Antibody Fv edits against a bacterial Fido domain protein

The target is a bacterial Fido domain-containing protein, possibly represented here by a single domain. Its binding site combines several helical segments with neighboring loops.

Target sequence: MKRTQNNSFDSQQVLSVIEQYSTALDLLDAYDHQTMKRPKGNEAAYVLTYEECMHVIACMRFGKESDLFGKEKDDSFKGSIGNIYQSFAGMEVYPTLEEKAAHLLYFVTKNHSFFDGNKRIAAAMFLYFLDKNGALFANGQKTIDDHTLVALTIMIAESRPDEMEMMITVVMNCMK

Starting antibody Fv: VH: QVQLQESGPGLVKPSETLSLTCTVSGFSIDYELLHWVRQAPGKGLEWLGVILVYGKTNYNTPFTSRLTISVDTSKNQFSLKLSSVTAADTAVYYCARQLLSPLDHWGQGTLVTVSS VL: EIVLTQSPDFQSVTPKEKVTITCRASQSVKKFLHWYQQKPDQSPKLLIKHATELNSGIPSRFSGSGSGTDFTLTINSLEAEDAATYYCQQSYSEVFTFGQGTKLEIK

Co-folded model of the target and the binder:
């Protein structure tokens, strides 16, 4: 096999690399043009309760340095859990596992229901919901990797309220 | 401590637009289902409409041409505008939150009188 | 439009009596039927959700039953504070409707 000593850049080689990421580039284009679509979803059989979520949060708080972690400011956390099961006209507002999970992440992050720990609790509730529905892994791989979940949670926290629909859509597109 | 409170003019002239605001606390209105209901003096409850997630609205049939419900998420407020009012629009106006299916929290109501 | 018809329109009752109020829907609303209490000059208060489920903080003397088209609100031992107007409401259609109301007064 010949080795080249020339550092010249081959434009065909660059295009080949870029084409390997065509799906990601198409998604960025759809994001920029507000045409990103929600993927088709799966059924969610397990119904979360406020009480079990507070138990999980209590376990997370045990041994933490912050006295305020997981302490509720108001009643909005109960609303965040209940709202993923919201219905209108006899129909679920969020009919799929992926829609419920994405909205749970969004609601818990944006409601800011706790004096401390809101983003960590939001990520934990998202993962707990996926696990209880048998969806934490798909085909032996995590449905969402750790760095992606962190990035999405921060993205939601920094978003404006009028960006909600796009934030949900991005979260759903990041789930395998 | 979920609270809703209606505000706006108590008197509106016929043919003008009735405009009310509901200020909410104890929850964010970004993704709540928020309703307007009214009650004419001595009469029953009449559902007007709802604002759904992502700003979609659904109105009771007699009001589809006159009613606008909108939200201002920065102020945690949602509003009602009812155009071309008559004396028949005199009522106590309530805002209410839907959780799951029922209207679980209601404002205290505000009387709007339509009179010259 | 789903019409909800309550019966009776009005009832004068003695304390400690059992009171029954009915609500009939013009078509099935499954379990998407709720009951509210409204005292004079007050806003409505949710009593029963999804036909049978007692709302948090509501006294156990209140109960609801039924599904489909026929629903009942029961007050098993009426107290003086229960004097109010009672409404059923359906959330099954895209247009919510209320019954015409049942006014209970104390003798």
């Amino acid at each position: 096999m010949k080795r080249t000593q020339n550092n010249s850049f081959d434009s065909q080689q660059v295009l080949s690399v870029i084409e390997q990421y065509s799906t990601a580039l198409d998604l960025l284009d759809a994001y920029d043009h507000q045409t990103m679509k929600r993927p088709k979803g799966n059924e969610a059989a397990y119904v979360l309760t406020y009480e079990e979520c507070m138990h999980v949060i209590a376990c997370m708080r045990f041994g933490k340095e912050s006295d305020l972690f997981g302490k509720e400011k108001d009643d909005s956390f109960k609303g965040s859990i209940g709202n993923i099961y919201q219905s209108f006209a006899g129909m679920e507002v969020y009919p799929t596992l992926e829609e419920k999970a994405a909205h749970l992440l969004y609601f818990v992050t944006k409601n800011h229901s706790f004096f401390d720990g809101n983003k960590r609790i939001a990520a934990a509730m998202f993962l707990y919901f996926l696990d209880k529905n048998g969806a934490l892994f798909a085909n032996g791989q995590k449905t969402i990797d750790d760095h992606t979940l962190v990035a999405l949670t921060i993205m939601i926290a920094e978003s404006r309220p009028d960006e909600m629909e796009m934030m949900i859509t991005v979260v759903m597109n990041c789930m395998k | 401590q979920v609270q809703l409170q209606e505000s706006g003019p108590g008197l509106v002239k016929p043919s003008e637009t009735l405009s009310l605001t509901c200020t909410v606390s104890g929850f964010s209105i970004d993704y709540e289902l928020l309703h307007w209901v009214r009650q004419a003096p001595g009469k029953g409850l009449e559902w007007l409409g709802v604002i759904l997630v992502y700003g979609k609205t659904n109105y009771n049939t007699p009001f589809t041409s006159r009613l606008t419900i909108s939200v201002d998420t920065s102020k945690n407020q949602f509003s009602l505008k009812l155009s071309s009012v008559t004396a028949a629009d005199t009522a106590v106006y309530y805002c209410a939150r839907q959780l799951l299916s029922p209207l679980d929290h209601w404002g205290q109501g505000t009387l709007v009188t339509v009179s010259s | 439009e789903i019409v909800l018809t309550q019966s009776p329109d009005f009832q004068s009752v003695t304390p400690k009596e059992k009171v029954t109020i009915t609500c009939r829907a013009s078509q099935s609303v499954k379990k998407f039927l709720h009951w509210y209490q409204q005292k004079p000059d007050q806003s409505p208060k949710l009593l029963i959700k999804h036909a049978t489920e007692l709302n948090s903080g509501i006294p156990s003397r209140f109960s609801g039953s039924g599904s489909g088209t026929d629903f009942t609100l029961t007050i098993n031992s009426l107290e003086a504070e229960d004097a109010a107007t009672y409404y059923c409401q359906q959330s099954y259609s895209e247009v919510f409707t209320f019954g015409q109301g049942t006014k209970l007064e104390i003798k």

Binder residues are labeled VH or VL, and residues without a chain label belong to the target. Numbering is sequential along each chain and follows no antibody scheme. All structures, and every gain, loss or absence of change in affinity, are computed rather than measured.

In the starting design, VH L33, V50 and L52 and VL E94 and F96 surround the target loop residue F88. VH Y31 lies against Y106, F107, N111 and M164, while VH Y54 hydrogen-bonds to R38 and H103.

Round 1. VL F96→Y adds a hydroxyl to a ring that contacts F88. Predicted affinity is higher, and this design becomes the running best. The tyrosine stays against F88. Elsewhere, VL Y92 gains contact with G90, while VH L33 loses Q86 and VH S101 loses its hydrogen bond to S87. These shifts do not clearly explain the gain.

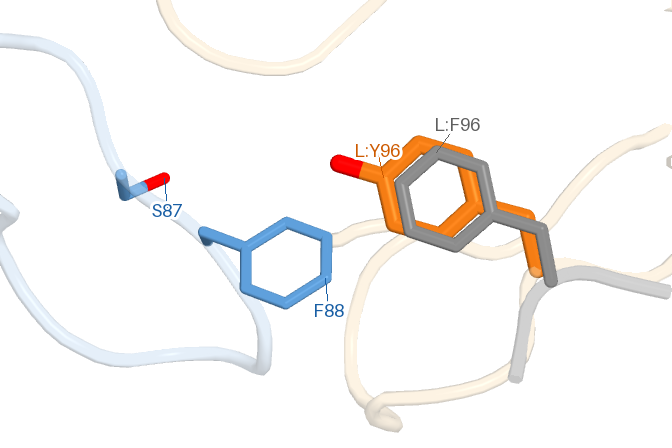
VL F96→Y beside S87 and F88, with the old side chain gray, the new one orange and target residues blue. The close-ups each come from a single predicted structure, whose polar contacts are dashed; the description keeps to bonds found in a majority of the models.

Round 2. VH S28→N and VH S101→H replace a serine whose backbone hydrogen-bonds to N111 and another that grazes Q86 and S87. The pair is predicted to destabilize the complex and is dropped. VH H101 hydrogen-bonds to S87, but VH L100 loses its backbone bond to that residue, and VH N28 hardly reaches N111. The lost backbone bonds may outweigh the new one.

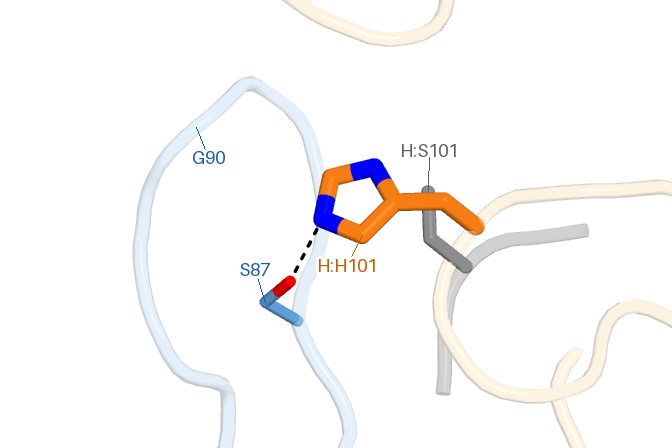
VH S101→H with target S87 and G90.

Round 3. VH D30→E lengthens an acidic side chain resting against P161. Predicted affinity is about the same, so the running best stands. The glutamate retains P161 and reaches Y106 with a hydrogen bond, whose value may be offset by the cost of ordering a more flexible side chain.

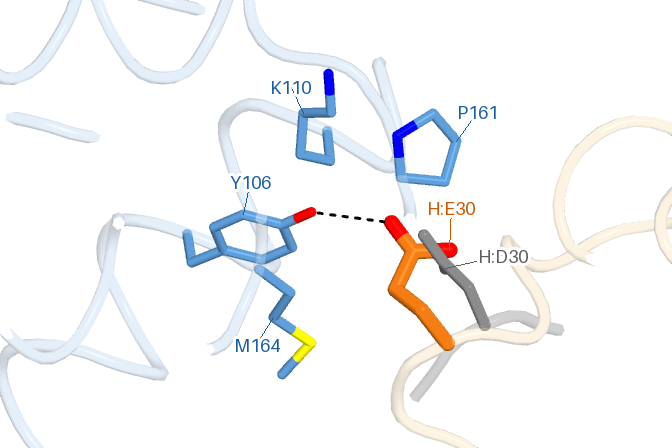
VH D30→E with target Y106, K110, P161 and M164.

Round 4. VL Y96→K exchanges a ring beside F88 for a flexible, positively charged chain. Predicted affinity is much lower, and the tyrosine stays. No reliable binding arrangement emerges, so new contacts cannot be assigned. Lysine is probably a poor partner for the nonpolar ring of F88.

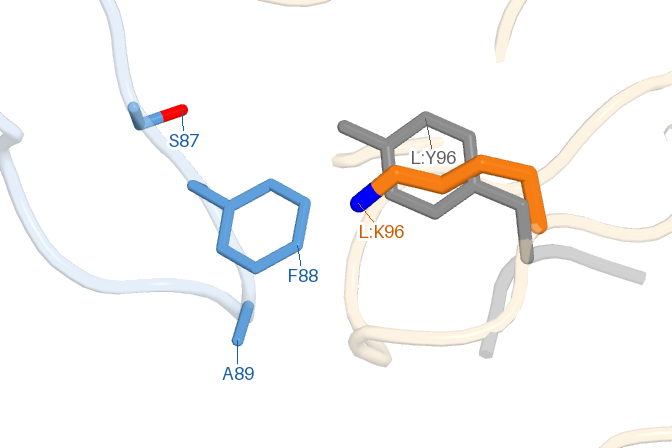
VL Y96→K with target S87, F88 and A89.

Round 5. VH Y31→M replaces a tyrosine that touches F107, N111 and M164 and hydrogen-bonds to N111. The edit is predicted to be roughly neutral and is not kept. Methionine lies along Y106, F107, K110 and N111, and VH D30 gains a hydrogen bond to Y106. These contacts plausibly compensate for those lost.

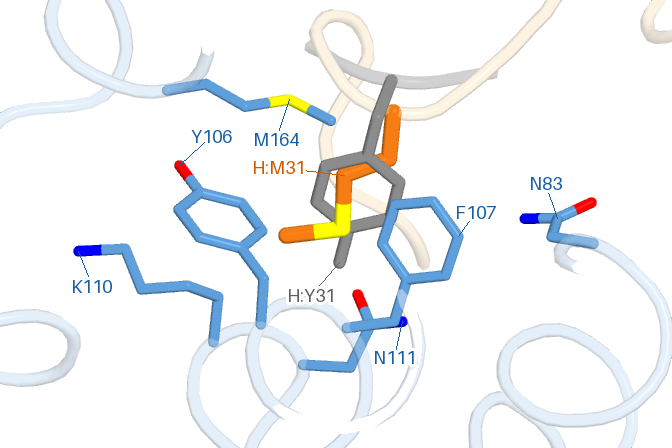
VH Y31→M with target Y106, F107, K110, N111 and M164.

Round 6. VH L52→V shortens another side chain bordering F88. This is predicted to destabilize the complex strongly, and leucine is retained. Valine still touches F88, although VL Y92 loses contact with G90. The contacts hardly account for so large a penalty, but the shorter, beta-branched side chain may fit the ring less closely.

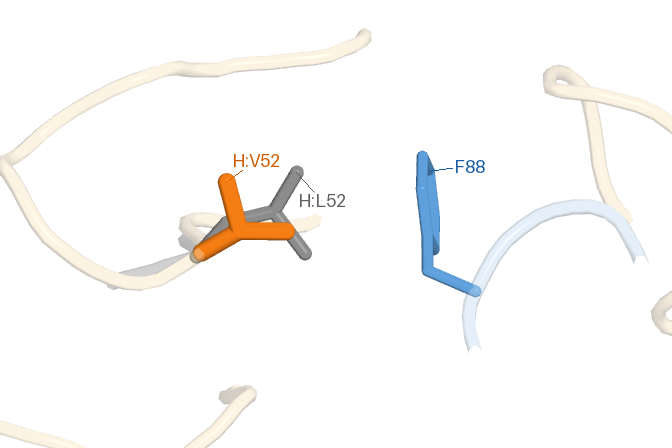
VH L52→V beside target F88.

Round 7. VH Y31→M, at the position facing F107, N111 and M164, is combined with VH N58→Y, whose asparagine touches F88. Predicted affinity shows little change, and neither edit is carried forward. Methionine meets Y106, F107 and K110, and the new tyrosine contacts F88. An additional ring beside F88 appears to offer little in this combination.

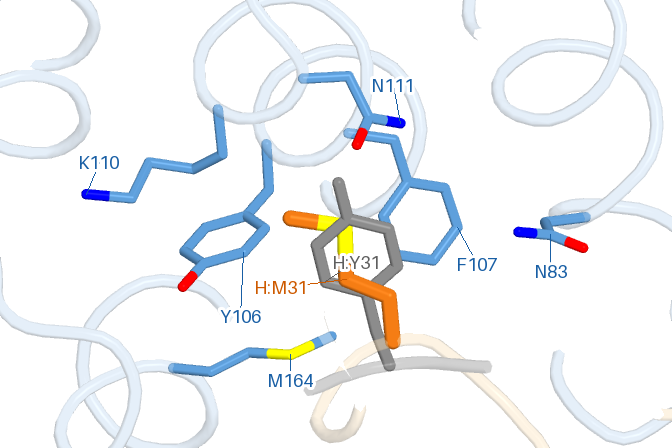
VH Y31→M with target N83, Y106, F107, K110, N111 and M164.

Round 8. VH G26→W, Y31→S and E32→H all alter CDR-H1. The glycine only brushes D74 and S76, the tyrosine contacts F107, N111 and M164, and the glutamate hydrogen-bonds to N83. Together the edits are predicted to stabilize the complex, and all enter the running best. VH W26 lies against K73 and D74 and forms a main-chain hydrogen bond with D75. VH S31 touches F107 and bonds through its backbone to N83 and Q86. VH H32 preserves the bond to N83, and the VH L100 backbone gains one to the same residue. The small serine may let the loop settle closer while tryptophan extends the interface, though no single edit can be credited.

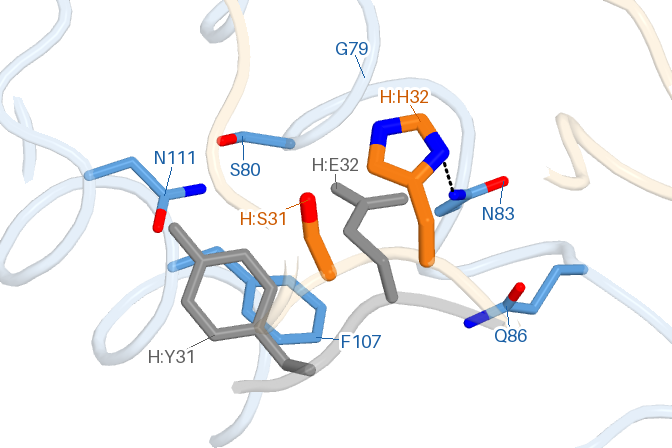
VH Y31→S and E32→H near target N83, Q86, F107 and N111, with the old binder overlaid on the new pose.

Round 9. VH L99→F enlarges a residue that only skims G79 and N83, and VL Y92→S removes a ring from G90. Predicted affinity is higher, and both edits are carried forward. VH F99 spreads across K78, G79, G82 and N83, whereas VL S92 makes only marginal contact with A89 and G90. The glycines probably leave an open patch of helix that suits a flat ring.

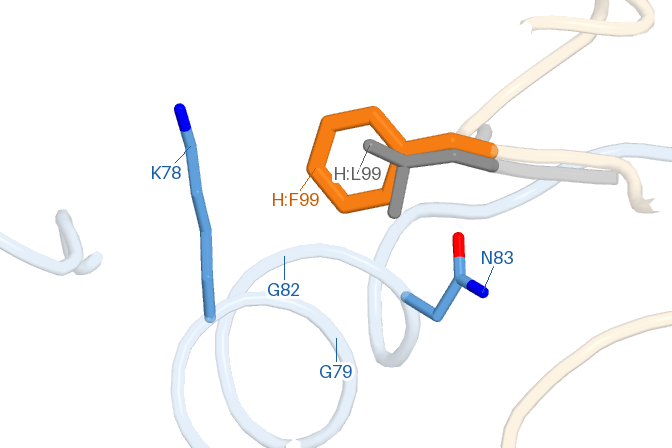
VH L99→F with target K78, G79, G82 and N83.

Round 10. VH S28→F and VH D30→E change residues that respectively touch and hydrogen-bond to N111, while VL F32→Y modifies a ring over G90. The combination has much lower predicted affinity and is discarded. VH F28 still touches N111, and VL Y32 bonds to the G90 backbone. However, VH E30 trades the N111 bond for contact with M164, and VH L100 loses its backbone bond to N83. These polar losses may contribute to the decline.

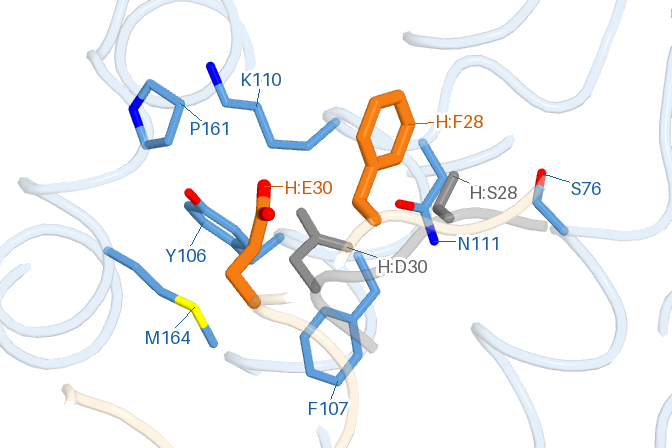
VH S28→F and D30→E with target S76, K110, N111, P161 and M164.

Round 11. VL F32→Y is made alone, at the ring contacting G90. Predicted affinity is essentially unchanged, and phenylalanine stays. The tyrosine rests on G90, this time without a hydrogen bond. This suggests that the previous penalty depended on the VH edits.

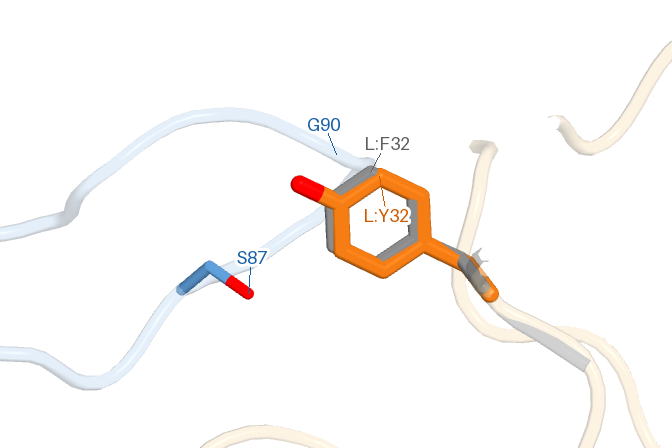
VL F32→Y with target S87 and G90.

Round 12. VH S28→F and D30→E, both at residues contacting N111, are made without the VL edit. They are predicted to destabilize the complex, less severely than in round 10, and are not kept. VH F28 touches K110 and N111, and VH E30 again exchanges N111 for M164. Backbone bonds from VH W26 to D75 and VH L100 to N83 disappear, suggesting that the larger side chains disturb the seating of the loops.

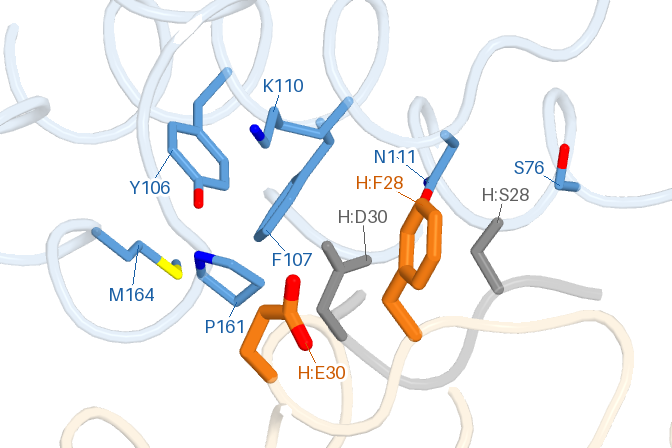
VH S28→F and D30→E with target Y106, F107, K110, N111 and M164.

Round 13. VH S28→F alone replaces the serine beside N111. Predicted affinity is lower, leaving the running best in place. Phenylalanine keeps the N111 contact, but VH S31 loses its backbone bond to Q86. The position seems to suit a small residue, which also fits the result with asparagine in round 2.

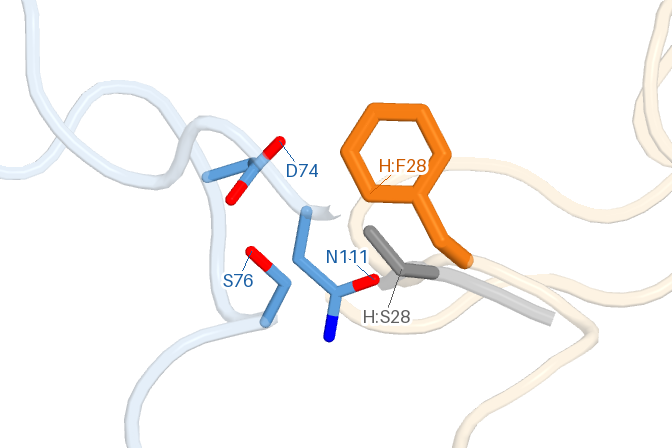
VH S28→F with target D74, S76 and N111.

Round 14. VH S31→L, VH Y54→N and VL S92→H are made together. VH S31 contacts N83, Q86 and F107; VH Y54 bonds to R38 and H103 and lies against M164 and E165; VL S92 grazes A89 and G90. Predicted affinity is far lower, and all three edits are dropped. The binder cannot be placed with confidence. Crowding at VH position 31 and loss of the well-connected tyrosine are both plausible causes, but their effects cannot be separated.

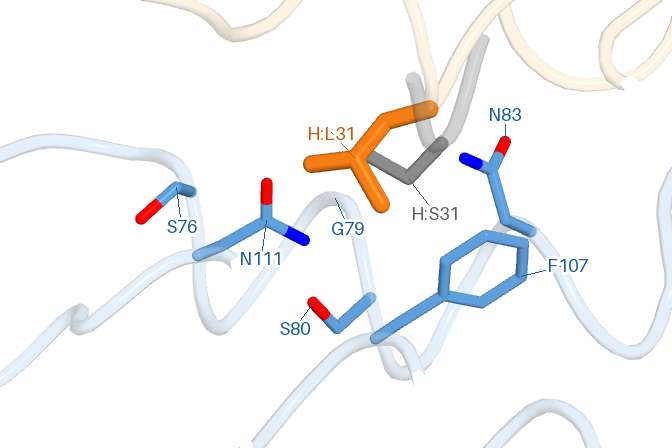
VH S31→L with target G79, S80, N83, F107 and N111.

Round 15. VH S31→M enlarges the serine that touches F107 and makes backbone bonds to N83 and Q86. The edit is predicted to destabilize the complex strongly, so serine remains. Methionine keeps those interactions and adds Y106, K110 and N111. However, VH W26 loses its D74 contact and D75 bond, and VH S28 loses N111. Because methionine was tolerated in round 5, bulk here appears costly specifically in the remodeled design, perhaps by displacing CDR-H1.

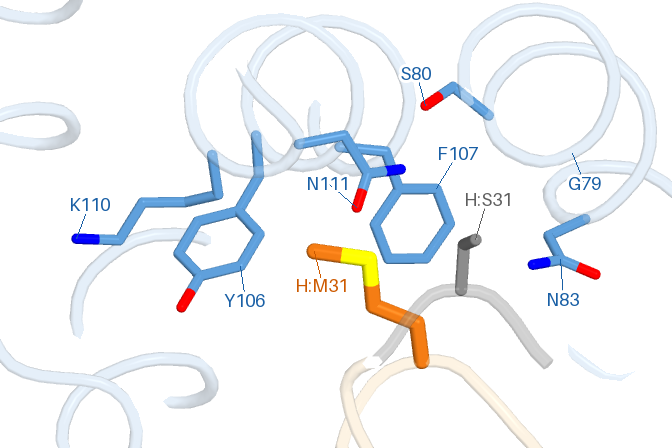
VH S31→M with target N83, Y106, F107, K110 and N111.

Round 16. VL S92→Y restores the original residue where serine lightly touches A89 and G90. Predicted affinity stays about level, and the running best keeps serine. Tyrosine regains the G90 contact to no evident benefit, which points to VH L99→F as the source of the gain in round 9.

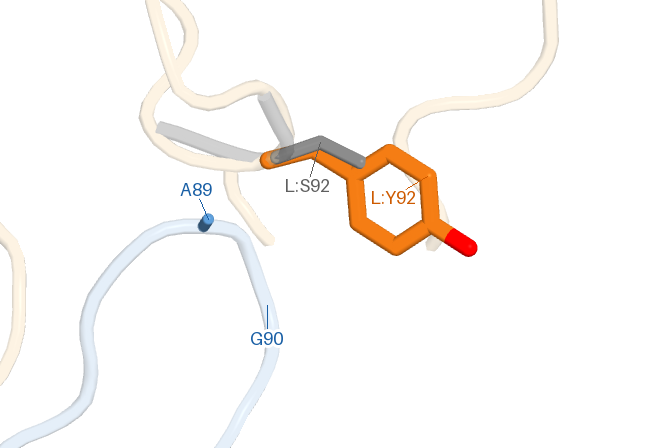
VL S92→Y with target A89 and G90.

The best design overall comes from round 9. It carries VH G26→W, Y31→S, E32→H and L99→F, with VL Y92→S and F96→Y. Its predicted affinity is much higher than that of the starting design, and its interface is modeled with confidence.

Final design: VH: QVQLQESGPGLVKPSETLSLTCTVSWFSIDSHLLHWVRQAPGKGLEWLGVILVYGKTNYNTPFTSRLTISVDTSKNQFSLKLSSVTAADTAVYYCARQFLSPLDHWGQGTLVTVSS VL: EIVLTQSPDFQSVTPKEKVTITCRASQSVKKFLHWYQQKPDQSPKLLIKHATELNSGIPSRFSGSGSGTDFTLTINSLEAEDAATYYCQQSSSEVYTFGQGTKLEIK

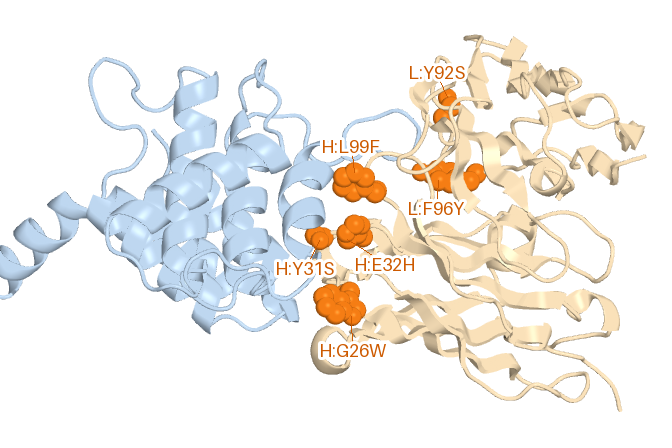
The final complex, with the target pale blue, the binder pale orange and side chains that differ from the start shown as orange spheres.

Against this target, the predictions favor a largely nonpolar enclosure for F88, including leucine at VH 52 and an aromatic residue, preferably tyrosine, at VL 96. They also favor phenylalanine at VH 99 over G79 and G82. In CDR-H1, the favored combination is VH W26 beside D74 and D75, small serines at VH 28 and 31, and VH H32 bonding to N83. Backbone hydrogen bonds to D75, N83, Q86 and S87 support the modeled interface, as does VH Y54 at R38 and H103, although that tyrosine is never edited alone.

VL 32 accepts phenylalanine or tyrosine, and VL 92 accepts serine or tyrosine. The predictions disfavor lysine at VL 96, valine at VH 52, and bulk at VH 28 or 31 in the remodeled loop, where a larger side chain can cost neighboring residues their backbone hydrogen bonds.